# Tuning an antibody against Tumebacillus arsenate reductase

The starting design is an antibody Fv modelled against helices and loops of arsenate reductase from Tumebacillus.

Target sequence: MDVIMMYHPTCSKSKRAREALADLAVPERNLEENMLTQQEILELAGELGVKVQDLLRANSPVYQERTAELFAMEEAELAALMATEPTLIRRPILKTPHGYVVGLDEEKMKELIGASQS

Starting design: VH: QVQLVQSGAEVKKPGSSVKVSCKASGGISFDYPAHWVRQAPGQGLEWIGRIIHVLNIINYNQKFKGRATITADKSTSTAYMELSSLRSEDTAVYYCARVVIRPDYYLGYWGQGTLVTVSS VL: QIQLTQSPSSLSASVGDRVTITCSASSSIKLLYWYQQKPGKAPKAWIYYASKLQSGVPSRFSGSGSGTDYTLTISSLQPEDFATYYCQQEGFNSLTFGGGTKVEIK

Every structure and binding effect here is a computational prediction, not a measurement. Residues are numbered sequentially along each chain, without an antibody numbering scheme.

Heavy Leu55 nestles against target Val50, Asp54, Leu55 and Val102, while heavy Tyr32 covers target Leu48 and Gly49. Salt bridges join heavy Arg50 to target Asp54 and light Glu90 to target Lys51. Light Lys30 and Phe92 meet the target helix around Phe71.

## 1. Heavy I57W, light L31Q and light N93M

Heavy Ile57 rests on target Arg90, light Leu31 grazes target Lys51, and light Asn93 brushes target Tyr63 and Phe71. With these three substitutions, does the binder hold on any differently?

Prediction: Yes, it holds less well, and the baseline stays. No reliable pose emerges, and no single substitution can be blamed.

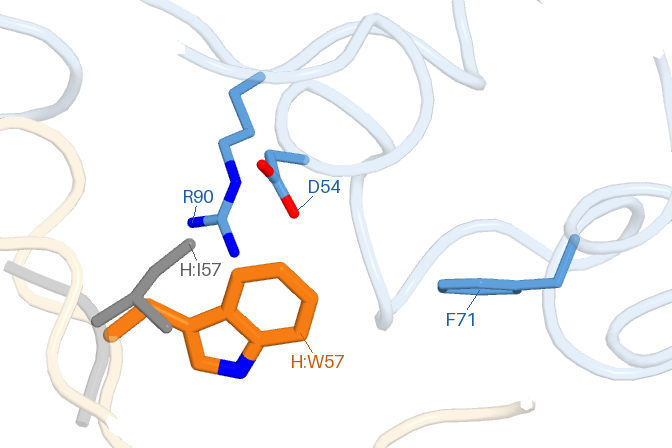
Heavy I57W with target Asp54, Phe71 and Arg90, showing the old side chain in gray, the new in orange and target residues in blue. Here and below, any dashes link polar atoms that lie close in one sampled model; a bond that most other predictions lack is treated as absent in the text.

## 2. Heavy I101H and light F92P

Heavy Ile101 lies against target Gly49, and light Phe92 covers target Thr67, Ala68 and Phe71. With histidine and proline in their places, does the design bind less or more avidly?

Prediction: More avidly, and both substitutions enter the baseline. Heavy His101 has no stable contact, light Pro92 keeps target Thr67 and Phe71, and light Glu90 now sits near the like charge of target Asp54. Proline may steady its loop, but neither substitution can be credited alone.

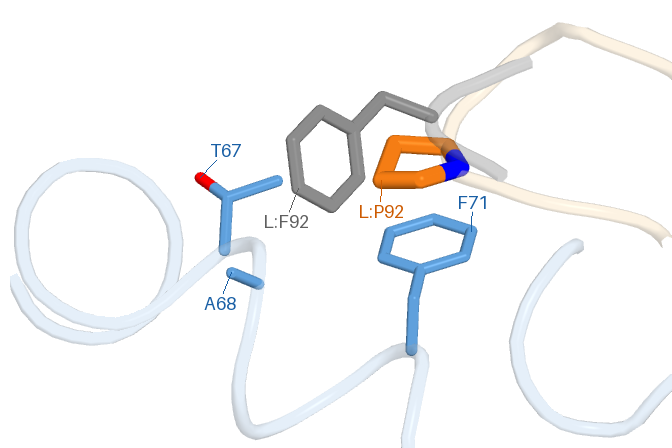
Light F92P with target Thr67, Ala68 and Phe71.

## 3. Heavy I52N

Heavy Ile52 leans on target Asp54. If the baseline acquires I52N, which way does binding move?

Prediction: Sharply downward, so isoleucine stays. The design cannot be placed reliably. Polar asparagine may fail to supply the hydrophobic bulk that supports CDR-H2.

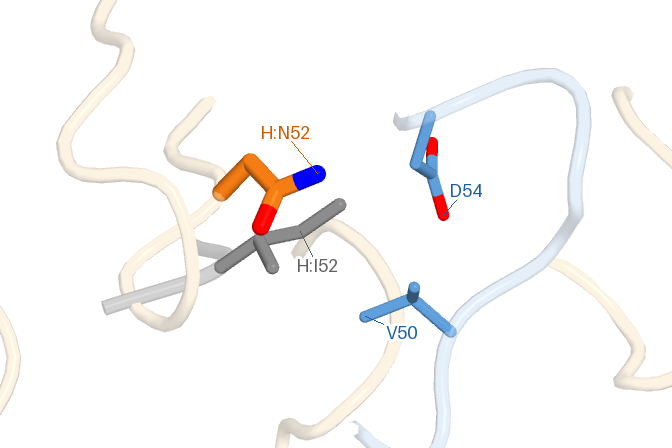
Heavy I52N with target Val50 and Asp54.

## 4. Heavy D31S and L55K

Heavy Asp31 forms a salt bridge with target Lys108. Heavy Leu55 contacts target Val50, Asp54, Leu55 and Val102, and its backbone hydrogen-bonds to target Arg90. How does affinity compare after D31S and L55K?

Prediction: It falls far short of the baseline, and both are dropped. The pose is uncertain. Losing a salt bridge and pushing a charge into a largely hydrophobic patch are both plausible causes.

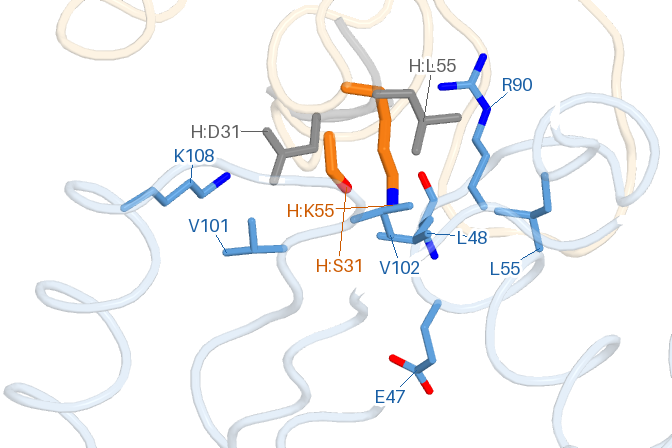
Overlay of heavy D31S and L55K with target residues including Leu55, Arg90, Val102 and Lys108.

## 5. Light G91R

Light Gly91 only skims target Phe71. Does G91R reduce the binder's hold?

Prediction: Yes, greatly, so glycine stays. There is no dependable pose to inspect, but CDR-L3 may need glycine's small size or backbone freedom.

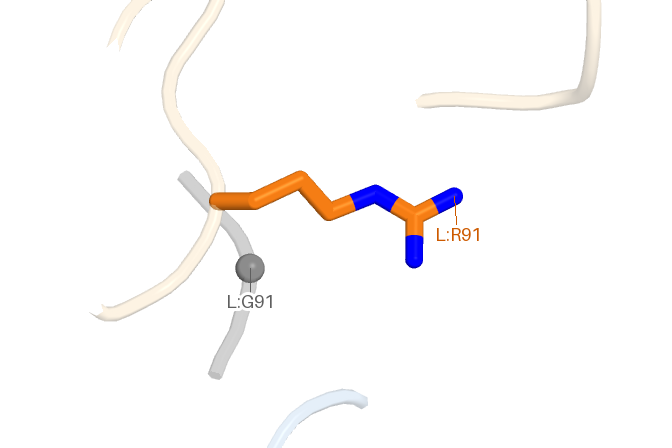
Light G91R, with no target residue close enough to draw.

## 6. Light K30S

Light Lys30 lies against target Ala72 and Glu74. How does K30S alter the interaction?

Prediction: It enhances it, giving a new baseline. Serine sits against target Ala72 and hydrogen-bonds to its backbone. A short hydroxyl side chain probably suits this exposed backbone better than a long, flexible lysine.

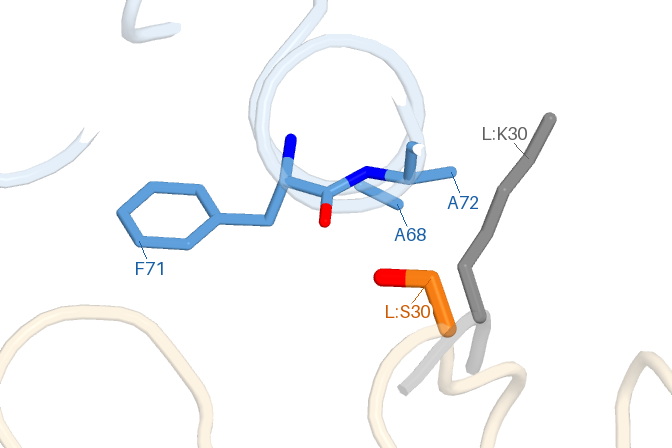
Overlay of light K30S with target Ala68, Phe71 and Ala72.

## 7. Heavy P103G

Heavy Pro103 just reaches target Glu75. If we swap in glycine, does the binder hold on any differently?

Prediction: Yes, its hold loosens, so proline stays. No clear pose is found. With so little contact to lose, the cost may come from a floppier CDR-H3.

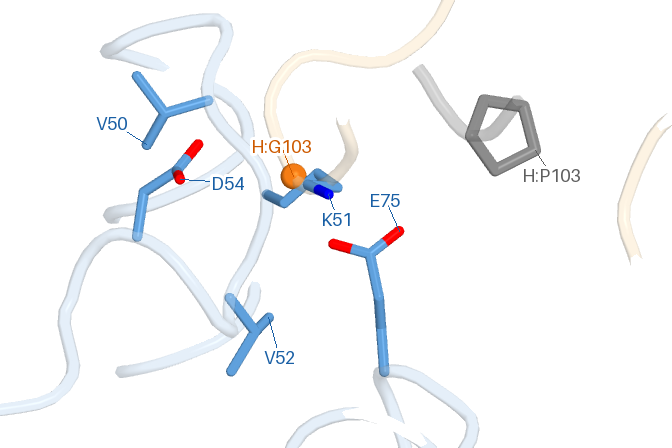
Overlay of heavy P103G with target Val50, Lys51, Val52, Asp54 and Glu75.

## 8. Heavy L55W, light S30I and light P92H

Heavy Leu55 contacts target Val50, Asp54, Arg90 and Val102. Light Ser30 bonds to target Ala72, and light Pro92 rests on target Thr67 and Phe71. With all three replaced, does the design bind less or more avidly?

Prediction: Far less avidly, and the baseline stands. The complex is unresolved. Each replacement is bulkier and isoleucine lacks serine's hydroxyl, so crowding or a lost hydrogen bond could be responsible.

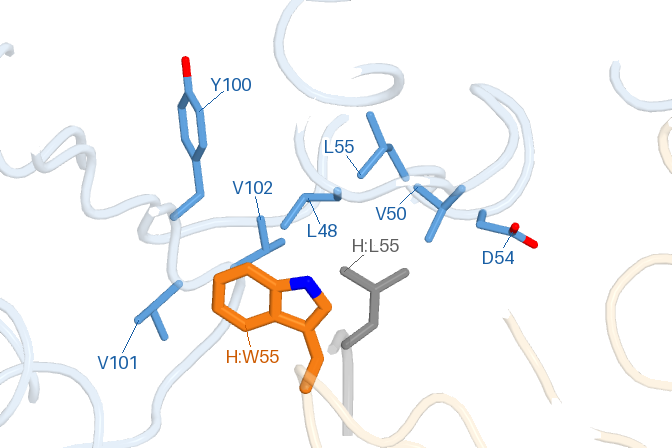
Overlay of heavy L55W with target residues including Val50, Asp54, Leu55 and Val102.

## 9. Light E90D

Light Glu90 pairs with target Lys51 but lies near negatively charged target Asp54. If the baseline acquires E90D, which way does binding move?

Prediction: Upward, and E90D is kept. The salt bridge survives, the close approach to target Asp54 disappears, and light Ser30 gains a hydrogen bond to the backbone of target Met73. The shorter acid likely keeps the attraction with less repulsion.

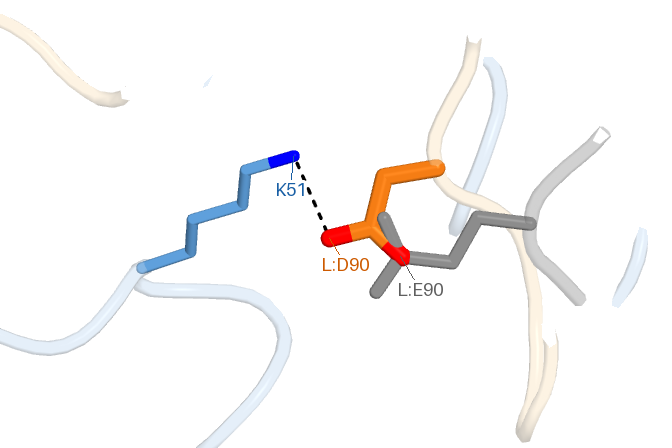
Light E90D with target Lys51.

## 10. Heavy D31N

In this baseline, heavy Asp31 merely brushes target Leu48. How does the D31N design compare in affinity?

Prediction: It falls short, so aspartate stays. Asparagine makes the same faint contact, while heavy Arg102 loses its salt bridge to target Glu75. Negative charge may help near target Lys108, though the local contacts do not establish this.

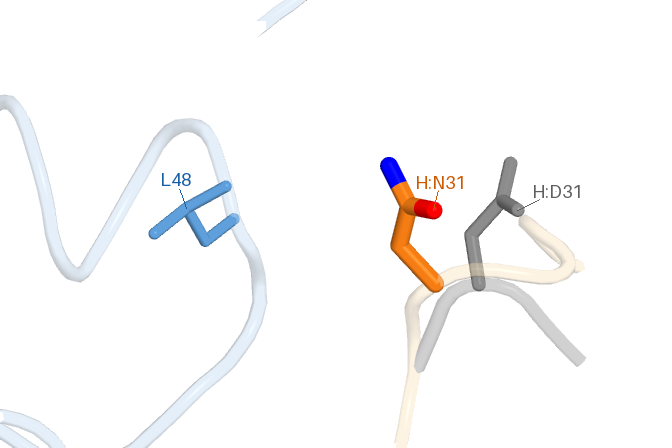
Heavy D31N with target Leu48.

## 11. Heavy P103L and light I29V

Heavy Pro103 now has no lasting target contact, and light Ile29 grazes target Ala72. Do these substitutions reduce the hold?

Prediction: Yes, severely, and the pair is dropped. No trustworthy pose results. As in design 7, removing proline may unsettle CDR-H3, although this design alone cannot separate the two substitutions.

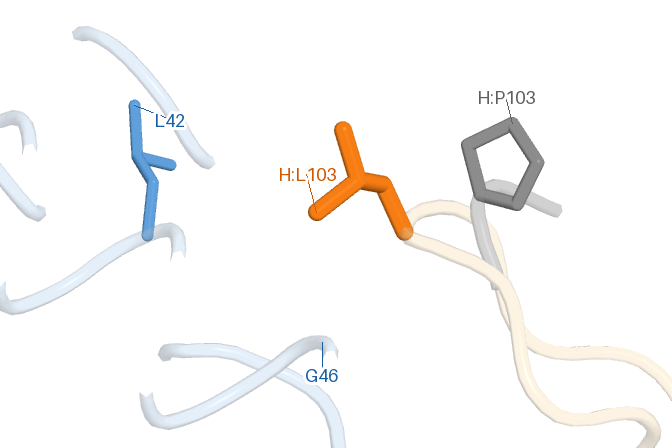
Heavy P103L with target Leu42 and Gly46.

## 12. Light I29V

Light Ile29 makes only glancing contact with target Ala72. How does I29V alone alter the interaction?

Prediction: It leaves it about the same, and the baseline stands. Valine has no consistent contact, heavy Pro33 gains packing against target Val50, and heavy Arg102 loses its bridge to target Glu75. This points to heavy P103L as the likelier liability in design 11.

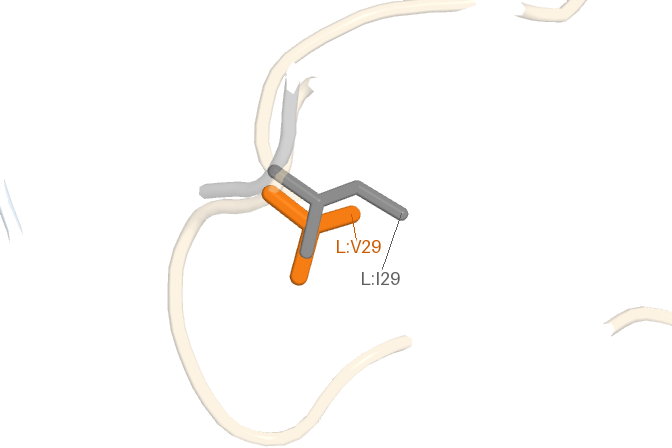
Light I29V, with no target residue close enough to draw.

## 13. Heavy G108D, light I29V and light S51N

Neither heavy Gly108 nor light Ser51 steadily touches the target, and light Ile29 skims target Ala72. If we swap all three, does the binder hold on any differently?

Prediction: Yes, it holds far better, and all three are kept. Heavy Asp108 and light Asn51 make no stable contact, while light Val29 brushes target Phe71 and Ala72.

Elsewhere, heavy Asp31 regains its bridge to target Lys108, and heavy Tyr32 and Pro33 settle against target Leu48 and Val50, respectively. Target Asp54 loses its bridge to heavy Arg50 and its packing with heavy Ile52, and the bridge from heavy Arg102 to target Glu75 goes too. The benefit seems indirect, perhaps a reseating of the loops, and I29V alone does not reproduce it.

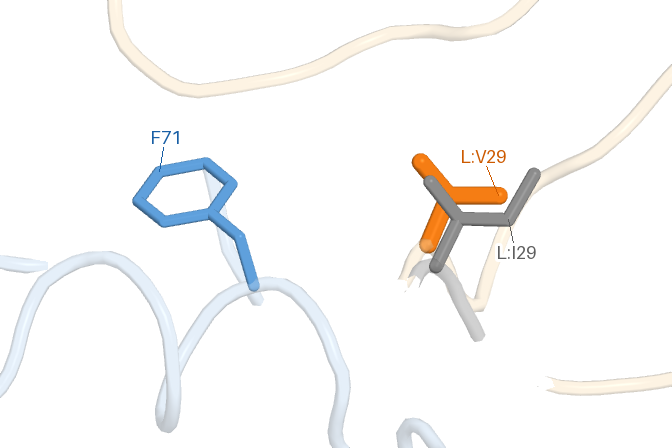
Light I29V with target Phe71.

## 14. Heavy H101S

Heavy His101 now lies against target Val50 and Lys51 and shares a backbone-to-backbone hydrogen bond with target Gly49. Does the H101S design bind less or more avidly?

Prediction: Far less avidly, so histidine stays. Serine keeps the backbone bond and the contact with target Lys51, and heavy Ile52 regains target Asp54. Packing against target Val50 is lost, however, suggesting that serine is too small.

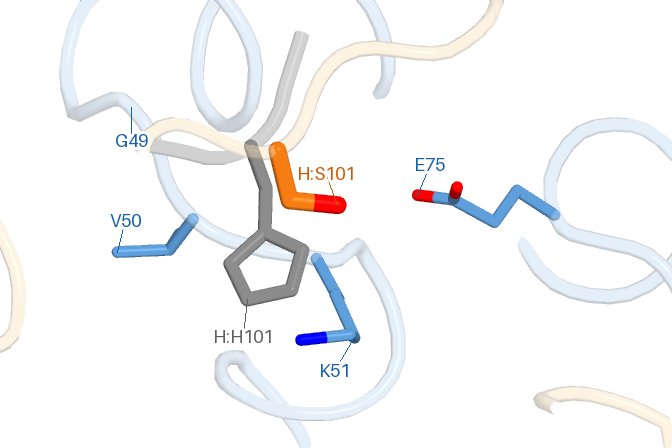
Heavy H101S with target Gly49, Val50, Lys51 and Glu75.

## 15. Heavy H101N

Heavy His101 spans target Gly49, Val50 and Lys51. If the baseline acquires H101N, which way does binding move?

Prediction: Downward, and histidine stays. Asparagine retains only target Lys51. It loses the backbone bond yet costs less than serine, so side-chain bulk may matter more than that bond.

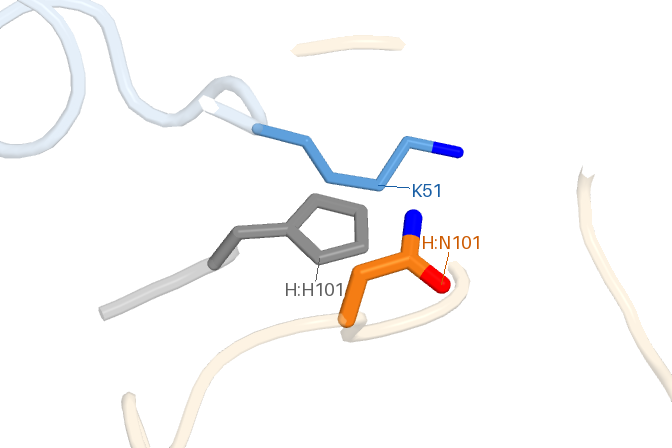
Overlay of heavy H101N with target Lys51.

## 16. Light Y33D

Light Tyr33 scarcely reaches target Lys51. How does the Y33D design compare in affinity?

Prediction: It matches the baseline closely and is not adopted. Aspartate also only grazes target Lys51, forming no salt bridge. Light Leu31 gains packing against target Gln53 and light Tyr49 a hydrogen bond to target Glu75, without evident net benefit.

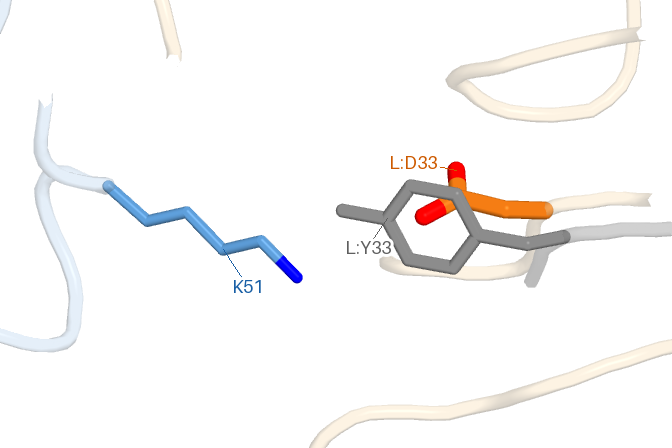
Light Y33D with target Lys51.

## What this target wants from a binder

Design 13 is the best overall, with a confidently modelled interface and far better predicted binding than the start. It carries heavy I101H and G108D with light I29V, K30S, S51N, E90D and F92P.

Final design: VH: QVQLVQSGAEVKKPGSSVKVSCKASGGISFDYPAHWVRQAPGQGLEWIGRIIHVLNIINYNQKFKGRATITADKSTSTAYMELSSLRSEDTAVYYCARVVHRPDYYLDYWGQGTLVTVSS VL: QIQLTQSPSSLSASVGDRVTITCSASSSVSLLYWYQQKPGKAPKAWIYYANKLQSGVPSRFSGSGSGTDYTLTISSLQPEDFATYYCQQDGPNSLTFGGGTKVEIK

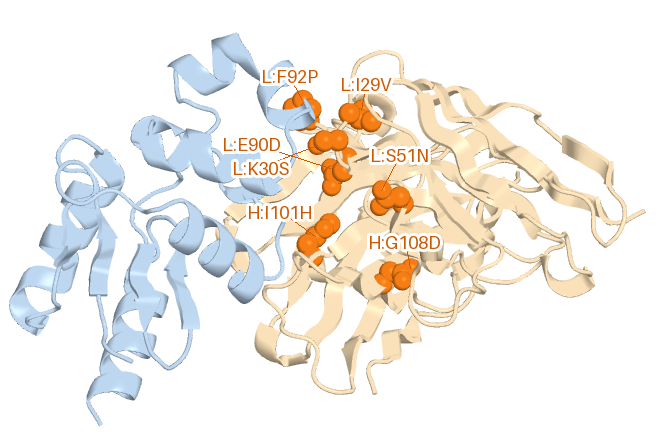
The final complex, with the target pale blue, the binder pale orange and side chains that differ from the start as orange spheres.

The predictions favor hydrophobic cover for target Leu48, Val50, Leu55, Tyr100 and Val102, supplied by heavy Tyr32, Pro33, Val54 and Leu55. Histidine at heavy 101 reaches both target Val50 and Lys51, which serine and asparagine do not.

They also favor well-placed short acids: light Asp90 for target Lys51, clear of target Asp54, and heavy Asp31 for target Lys108. Small, polar light Ser30 bonds to the backbone of target Phe71 and Met73, while compact light Pro92 rests on target Thr67 and Phe71.

The predictions discourage asparagine at heavy 52, arginine at light 91 and replacing heavy Pro103. Charge or extra bulk at heavy 55 is suspect, though tested only alongside other substitutions. Residues with little target contact can still matter greatly, probably by shaping the loops that carry the interface.